Client: A tryptophan sits on a strand of my target, in a site rich in tyrosines. The target is a YdhG-like domain-containing protein from unclassified Armatimonadota, possibly just one domain of it.

Target sequence: MTSEELIQTWPEEWQETVRSLVASLRQSMPTGYEERCDGKMILWVIPHETYPGGYHCDPKSPLPYFWLAVNKGGLSVYNFGMYMVPEIIEAYRAAYEADAGRKADMGKSCIKFKRPDHVRESQLGDLARRISVQDYLAHYAPMDPRNR

Starting minibinder: MTEEELFEERYGIVAEIFKEYKGKEPEDPEDVEFAEEIVEELKELDKEYFILIVGMAVLFYKQ

Consultant: That tryptophan is the target's W67. The binder lays its third helix across it and the target's Y55, F80 and Y83, while its second helix meets the target loop around K108. The structures and effects I describe come from computational prediction, and real binding may differ. Every substitution is in the binder, made on the best design so far, which I call the template.

Client: What does E41M/L52F/L59H do?

Consultant: It is predicted to destabilize the complex greatly. In the template, E41 on the second helix hydrogen-bonds to the target's backbone from K108 to C110. On the third helix, L52 rests on the target's Y55, and L59 on Y140, M143 and P145. The variant has no reliable placement, so its contacts cannot explain the loss. The starting design remains the template.

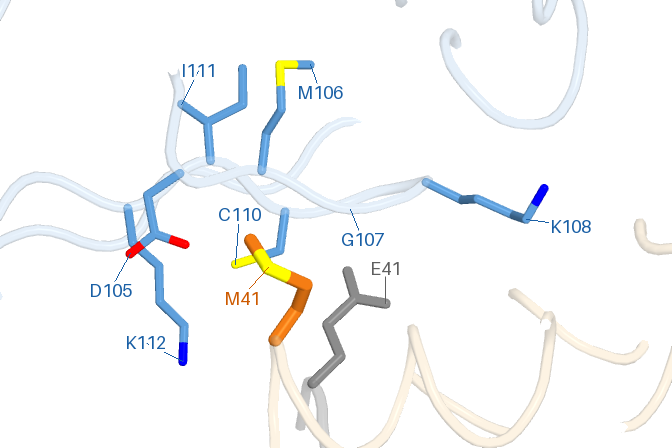
E41M near the target's G107, K108 and C110, with the old side chain gray, the new one orange and target residues blue. The close-ups each come from a single predicted structure, whose polar contacts are dashed; the text counts only contacts that most of the models share.

Client: And M56F?

Consultant: Predicted affinity rises. This third-helix methionine lies among the target's Y55, F80, Y83, M84 and Y140. Phenylalanine keeps those neighbors and the backbone hydrogen bond to Y55, and also reaches P64 and Y136. The binder's Y49 and L52 now touch the target's W67 too. A broad, rigid ring probably fills this aromatic pocket better. M56F joins the template.

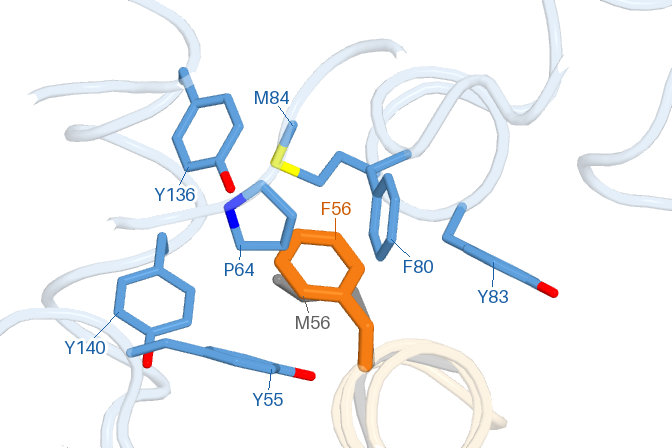
M56F among the target's Y55, P64, F80, Y83 and Y136.

Client: How about E44S/L52M/I53Y?

Consultant: Predicted binding is much weaker. S44, in the loop before the third helix, gains a hydrogen bond to the target's Y78, while M52 loses leucine's contact with W67. Y53 keeps isoleucine's aromatic neighbors and hydrogen-bonds to the target's S109. The ring may be too bulky there, though no substitution is isolated. New hydrogen bonds do not guarantee a better design.

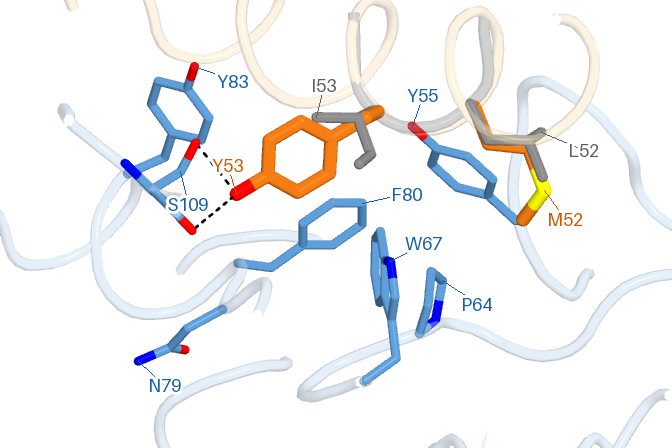
I53Y and L52M with the target's Y55, W67, Y83 and S109.

Client: What happens with L45Y/D46N/Y49K?

Consultant: The predicted effect is strongly negative. In the binder's loop, Y45 stays against the target's Y78 and hydrogen-bonds to W67, but N46 loses aspartate's salt bridge to K40. On the third helix, Y49 hydrogen-bonded to the target's D38 and covered K40, M41 and W67, whereas lysine retains only M41. Removing an acid and adding a base near the target's K40 may compound the lost packing.

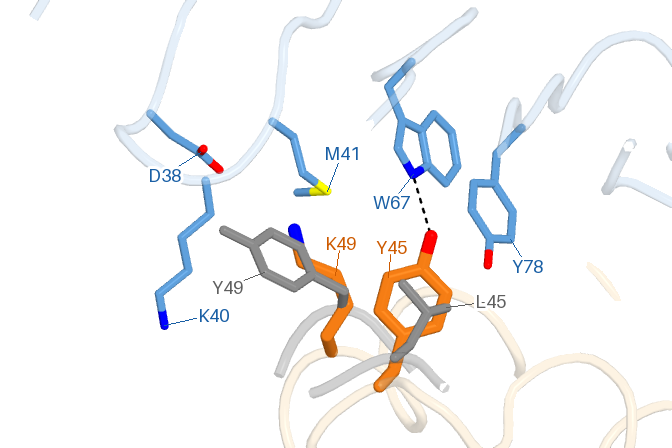
Y49K and L45Y beside the target's D38, K40, M41, W67 and Y78.

Client: What about E37F, on the second helix?

Consultant: Predicted affinity is essentially unchanged. Glutamate's salt bridge with the target's K108 gives way to a ring lying against G107 and K108. Either the packing compensates or the bridge contributes little. The template keeps E37.

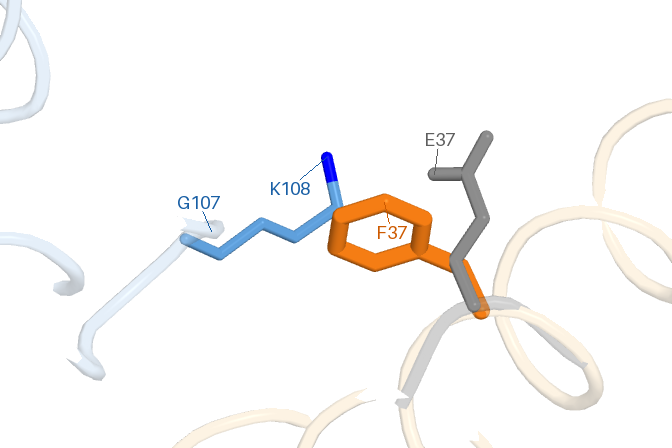
E37F next to the target's G107 and K108.

Client: And Y49V/I53K/A57I?

Consultant: This design is less likely to bind, by the model. V49 still touches the target's M41 and W67 but gives up D38 and K40. K53 leaves W67 and hydrogen-bonds to Y83 and the S109 backbone, bringing a charge into aromatic surroundings, which is probably costly. I57, a helical turn along, adds the target's S109 to alanine's contact with Y83. Their separate effects are unresolved, and none is kept.

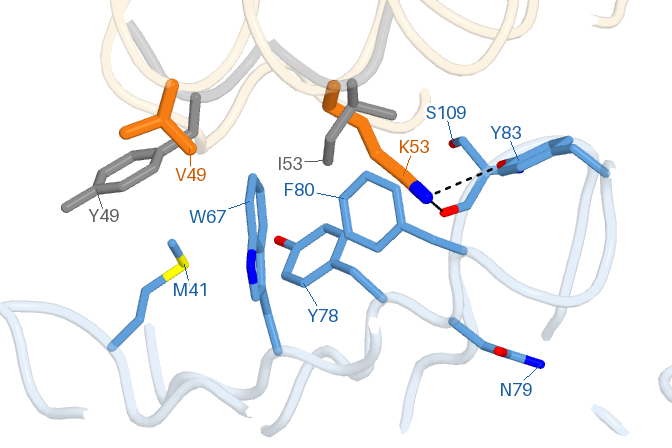
I53K and Y49V with the target's M41, W67, Y83 and S109.

Client: What comes of I53T/F56E/L59T?

Consultant: Predicted affinity falls sharply. Of the target's aromatic residues, T53 holds only W67, and E56 packs only against F80, though its backbone still bonds to Y55. T59 gains a hydrogen bond to the target's H56 but loses Y140 and P145. The likely cause is that polar side chains leave the hydrophobic patch poorly covered, with an acid in the pocket.

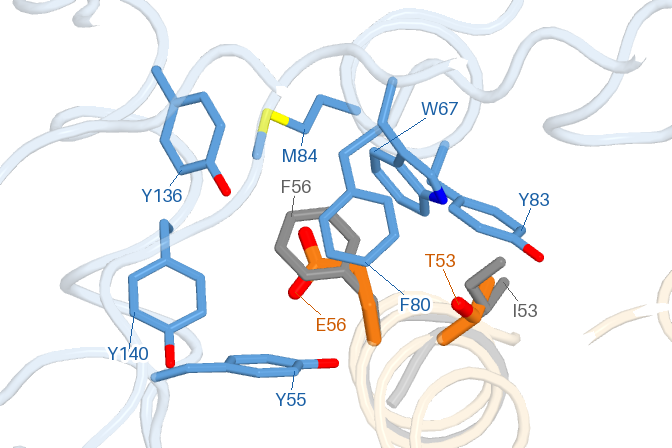
F56E and I53T facing the target's W67, F80, Y83 and Y140.

Client: Does Q63M, at the binder's C-terminus, change anything?

Consultant: The predicted effect is neutral. Both side chains lean on the target's M143, so extra hydrophobicity at this end finds no new partner. Farther away, the salt bridge from the binder's E37 disappears with no evident cost. Q63 stays.

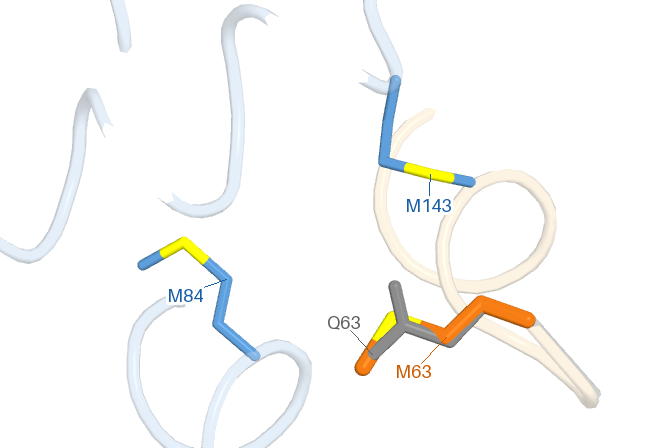
Q63M near the target's M84 and M143.

Client: And E48R, early in the third helix?

Consultant: Predicted binding is about as strong as before. Glutamate only grazes the target's K40, and arginine only grazes D38. Neither forms a salt bridge, which may be why reversing the charge matters so little.

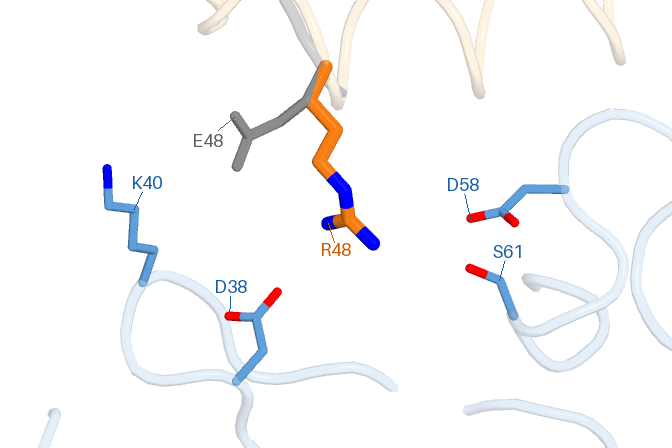
E48R with the target's D38, K40, D58 and S61.

Client: What does E41R do?

Consultant: The complex is predicted to be about equally stable. Glutamate's hydrogen bonds to the target's backbone from K108 to C110 go, and arginine instead forms a salt bridge with D105 and a hydrogen bond to the M106 backbone. It also sits near the like charge of K112, so gains and losses may cancel. This target loop seems to accept either long polar side chain, and the template keeps E41.

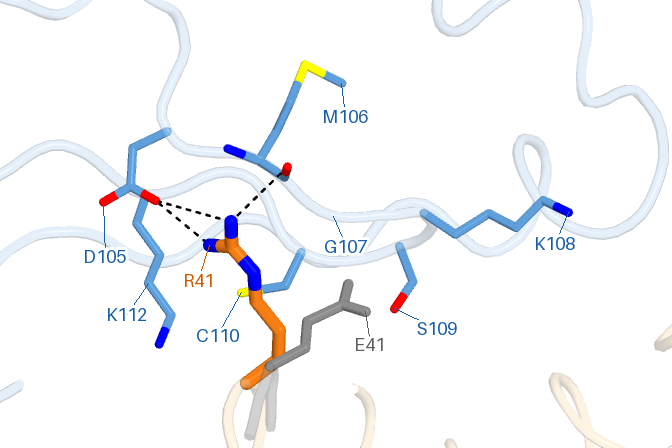
E41R along the target's D105, M106, G107 and K112.

Client: How does E48K fare?

Consultant: Predicted affinity hardly moves. Lysine finds no lasting partner where glutamate was only marginally in touch, which fits the arginine result. The binder's Y21 loses its hydrogen bond to the target's H56, apparently at little cost.

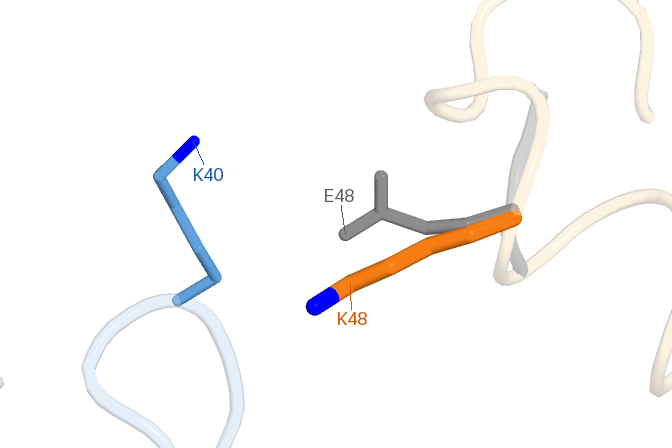
E48K near the target's K40.

Client: And E44R/A57V/L59A?

Consultant: That design is far less likely to bind, by the model. It cannot be placed with confidence, so there are no new contacts to read. In the template, E44 skims the target near K112, A57 touches Y83, and L59 covers H56, Y140, M143 and P145. Alanine could hardly span that last surface, but the other substitutions may contribute too.

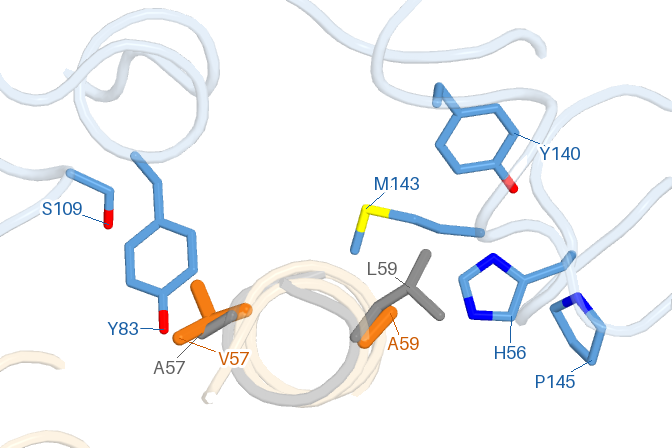
L59A and A57V with the target's Y83, Y140, M143 and P145.

Client: What about L52I?

Consultant: Predicted binding stays level. Isoleucine keeps leucine's backbone hydrogen bond to the target's Y55 and its packing against Y55 and W67, and adds F80. The extra contact brings no clear benefit, so the template is unchanged.

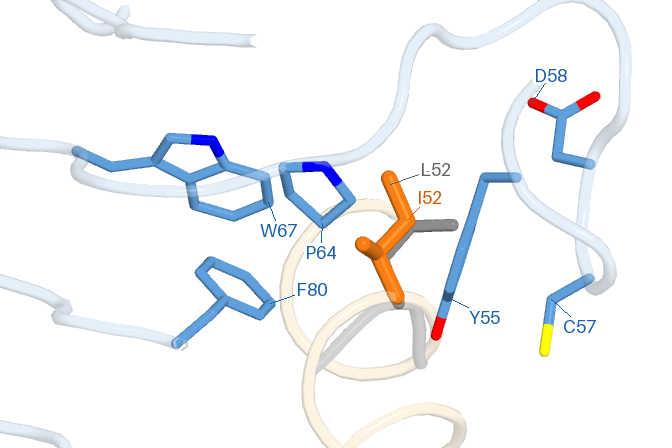
L52I beside the target's Y55, W67 and F80.

Client: And E44K?

Consultant: It is predicted to destabilize the complex. Glutamate merely brushes the target's N71, G73, S76 and K112, and lysine makes no stable contact. Elsewhere, the binder's Y49 and L52 come off the target's W67, and F56 off P64. Repulsion from the target's K112 might shift the binder, but the local contacts do not establish that.

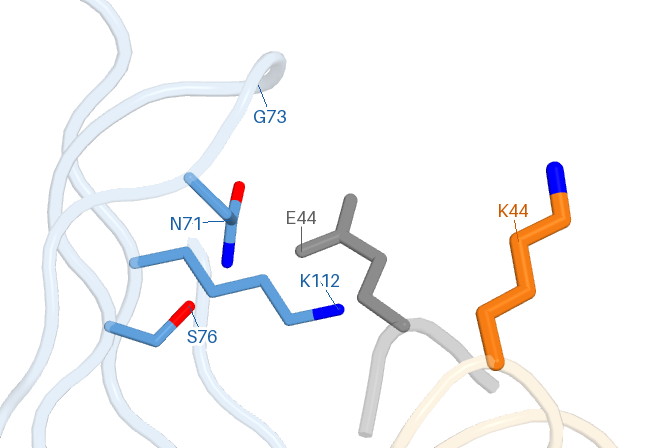
E44K near the target's N71, G73, S76 and K112.

Client: How does L45I compare?

Consultant: There is no clear change in predicted affinity. Isoleucine keeps this loop position against the target's Y78 and adds M41, while the binder's L59 loses touch with the target's H56. Either aliphatic shape seems adequate, and L45 stays.

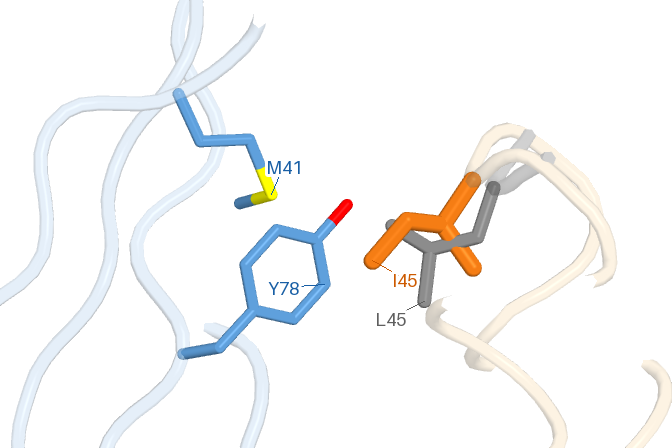
L45I with the target's M41 and Y78.

Client: What happens with Y49I/L59Y/F60M?

Consultant: Predicted binding is far weaker. Isoleucine cannot make Y49's hydrogen bond to the target's D38, tyrosine needs more room than L59, and methionine removes the ring that F60 sets against the target's Y83, M84, H139, Y140 and M143. Any of these could matter, but no trustworthy arrangement emerges to tell them apart.

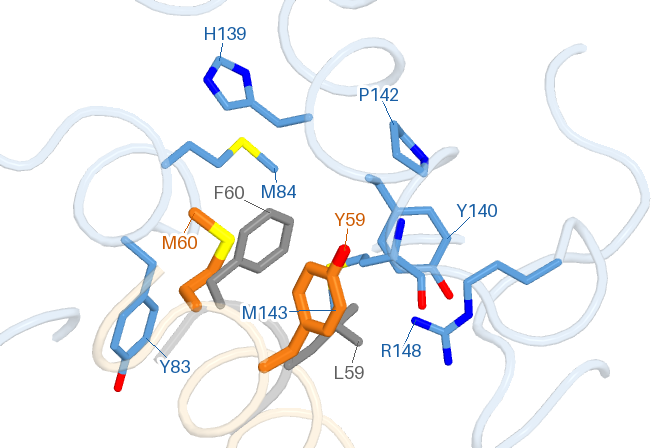
F60M and L59Y by the target's Y83, H139, Y140 and M143.

Client: And E44L?

Consultant: The design is about as likely to bind as the template, by the model. Leucine, like lysine, has no persistent contact with the target. Since the acid can go without penalty, the loss with E44K more plausibly comes from adding positive charge. E44 stays.

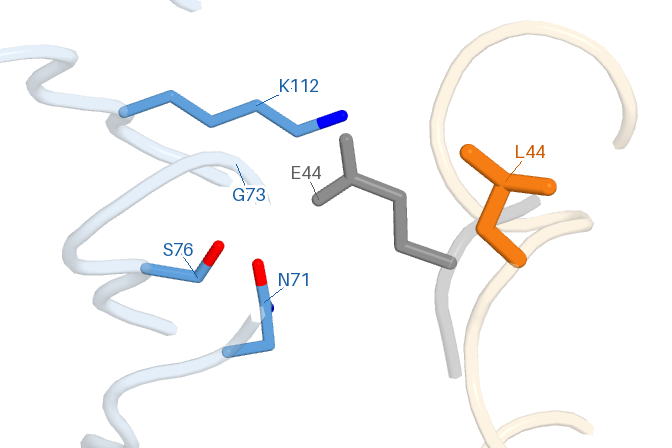
E44L near the target's N71, S76 and K112.

Client: What does L52Q/G55S/A57I do?

Consultant: It is predicted to stabilize the complex. Q52 preserves leucine's contacts with the target's Y55 and W67 and adds a hydrogen bond to S61. S55 meets the target's C57, which glycine scarcely reached, and I57 extends from Y83 to S109. The binder's E37 loses its salt bridge and E41 lets go of the target's C110, but both now pack against K108, as does I38. Filling out the helix's edges may help, though the credit cannot be divided. A57I also appeared in a design with weaker predicted binding, so its companions matter. This becomes the template.

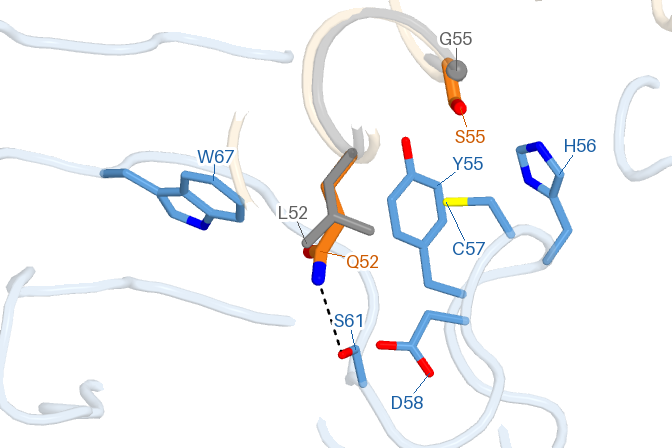
L52Q and G55S with the target's Y55, C57, S61 and W67.

Client: Which design is best overall?

Consultant: The one carrying L52Q/G55S/M56F/A57I. Its predicted binding is much stronger than the starting design's, and its interface is modelled with confidence.

Final sequence: MTEEELFEERYGIVAEIFKEYKGKEPEDPEDVEFAEEIVEELKELDKEYFIQIVSFIVLFYKQ

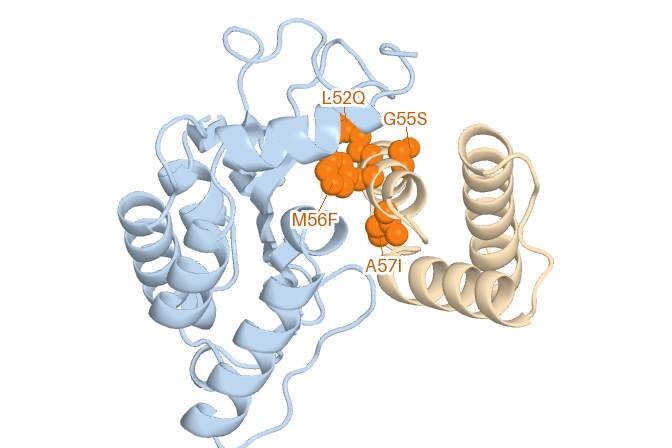
The final complex, with the target pale blue, the binder pale orange and side chains that differ from the start as orange spheres.

Client: So what does this target want from a binder?

Consultant: The predictions favor a hydrophobic helix face over its aromatic patch. The clearest preference is phenylalanine at binder position 56, flanked in the best design by I53, L59 and F60. They also favor keeping the binder's Y49 by the target's D38 and W67, and the acidic D46 by K40, although support for all but F56 comes from combined substitutions.

At the edges, the model favors Q52, S55 and I57 together. Binder position 41 takes glutamate or arginine, position 45 takes leucine or isoleucine, and positions 37, 48 and 63 tolerate the alternatives tried. The predictions argue against lysine at 44, against replacing the ring at 49, and against trading hydrophobic packing at 53, 56 and 59 for small or charged side chains, even when a hydrogen bond is gained.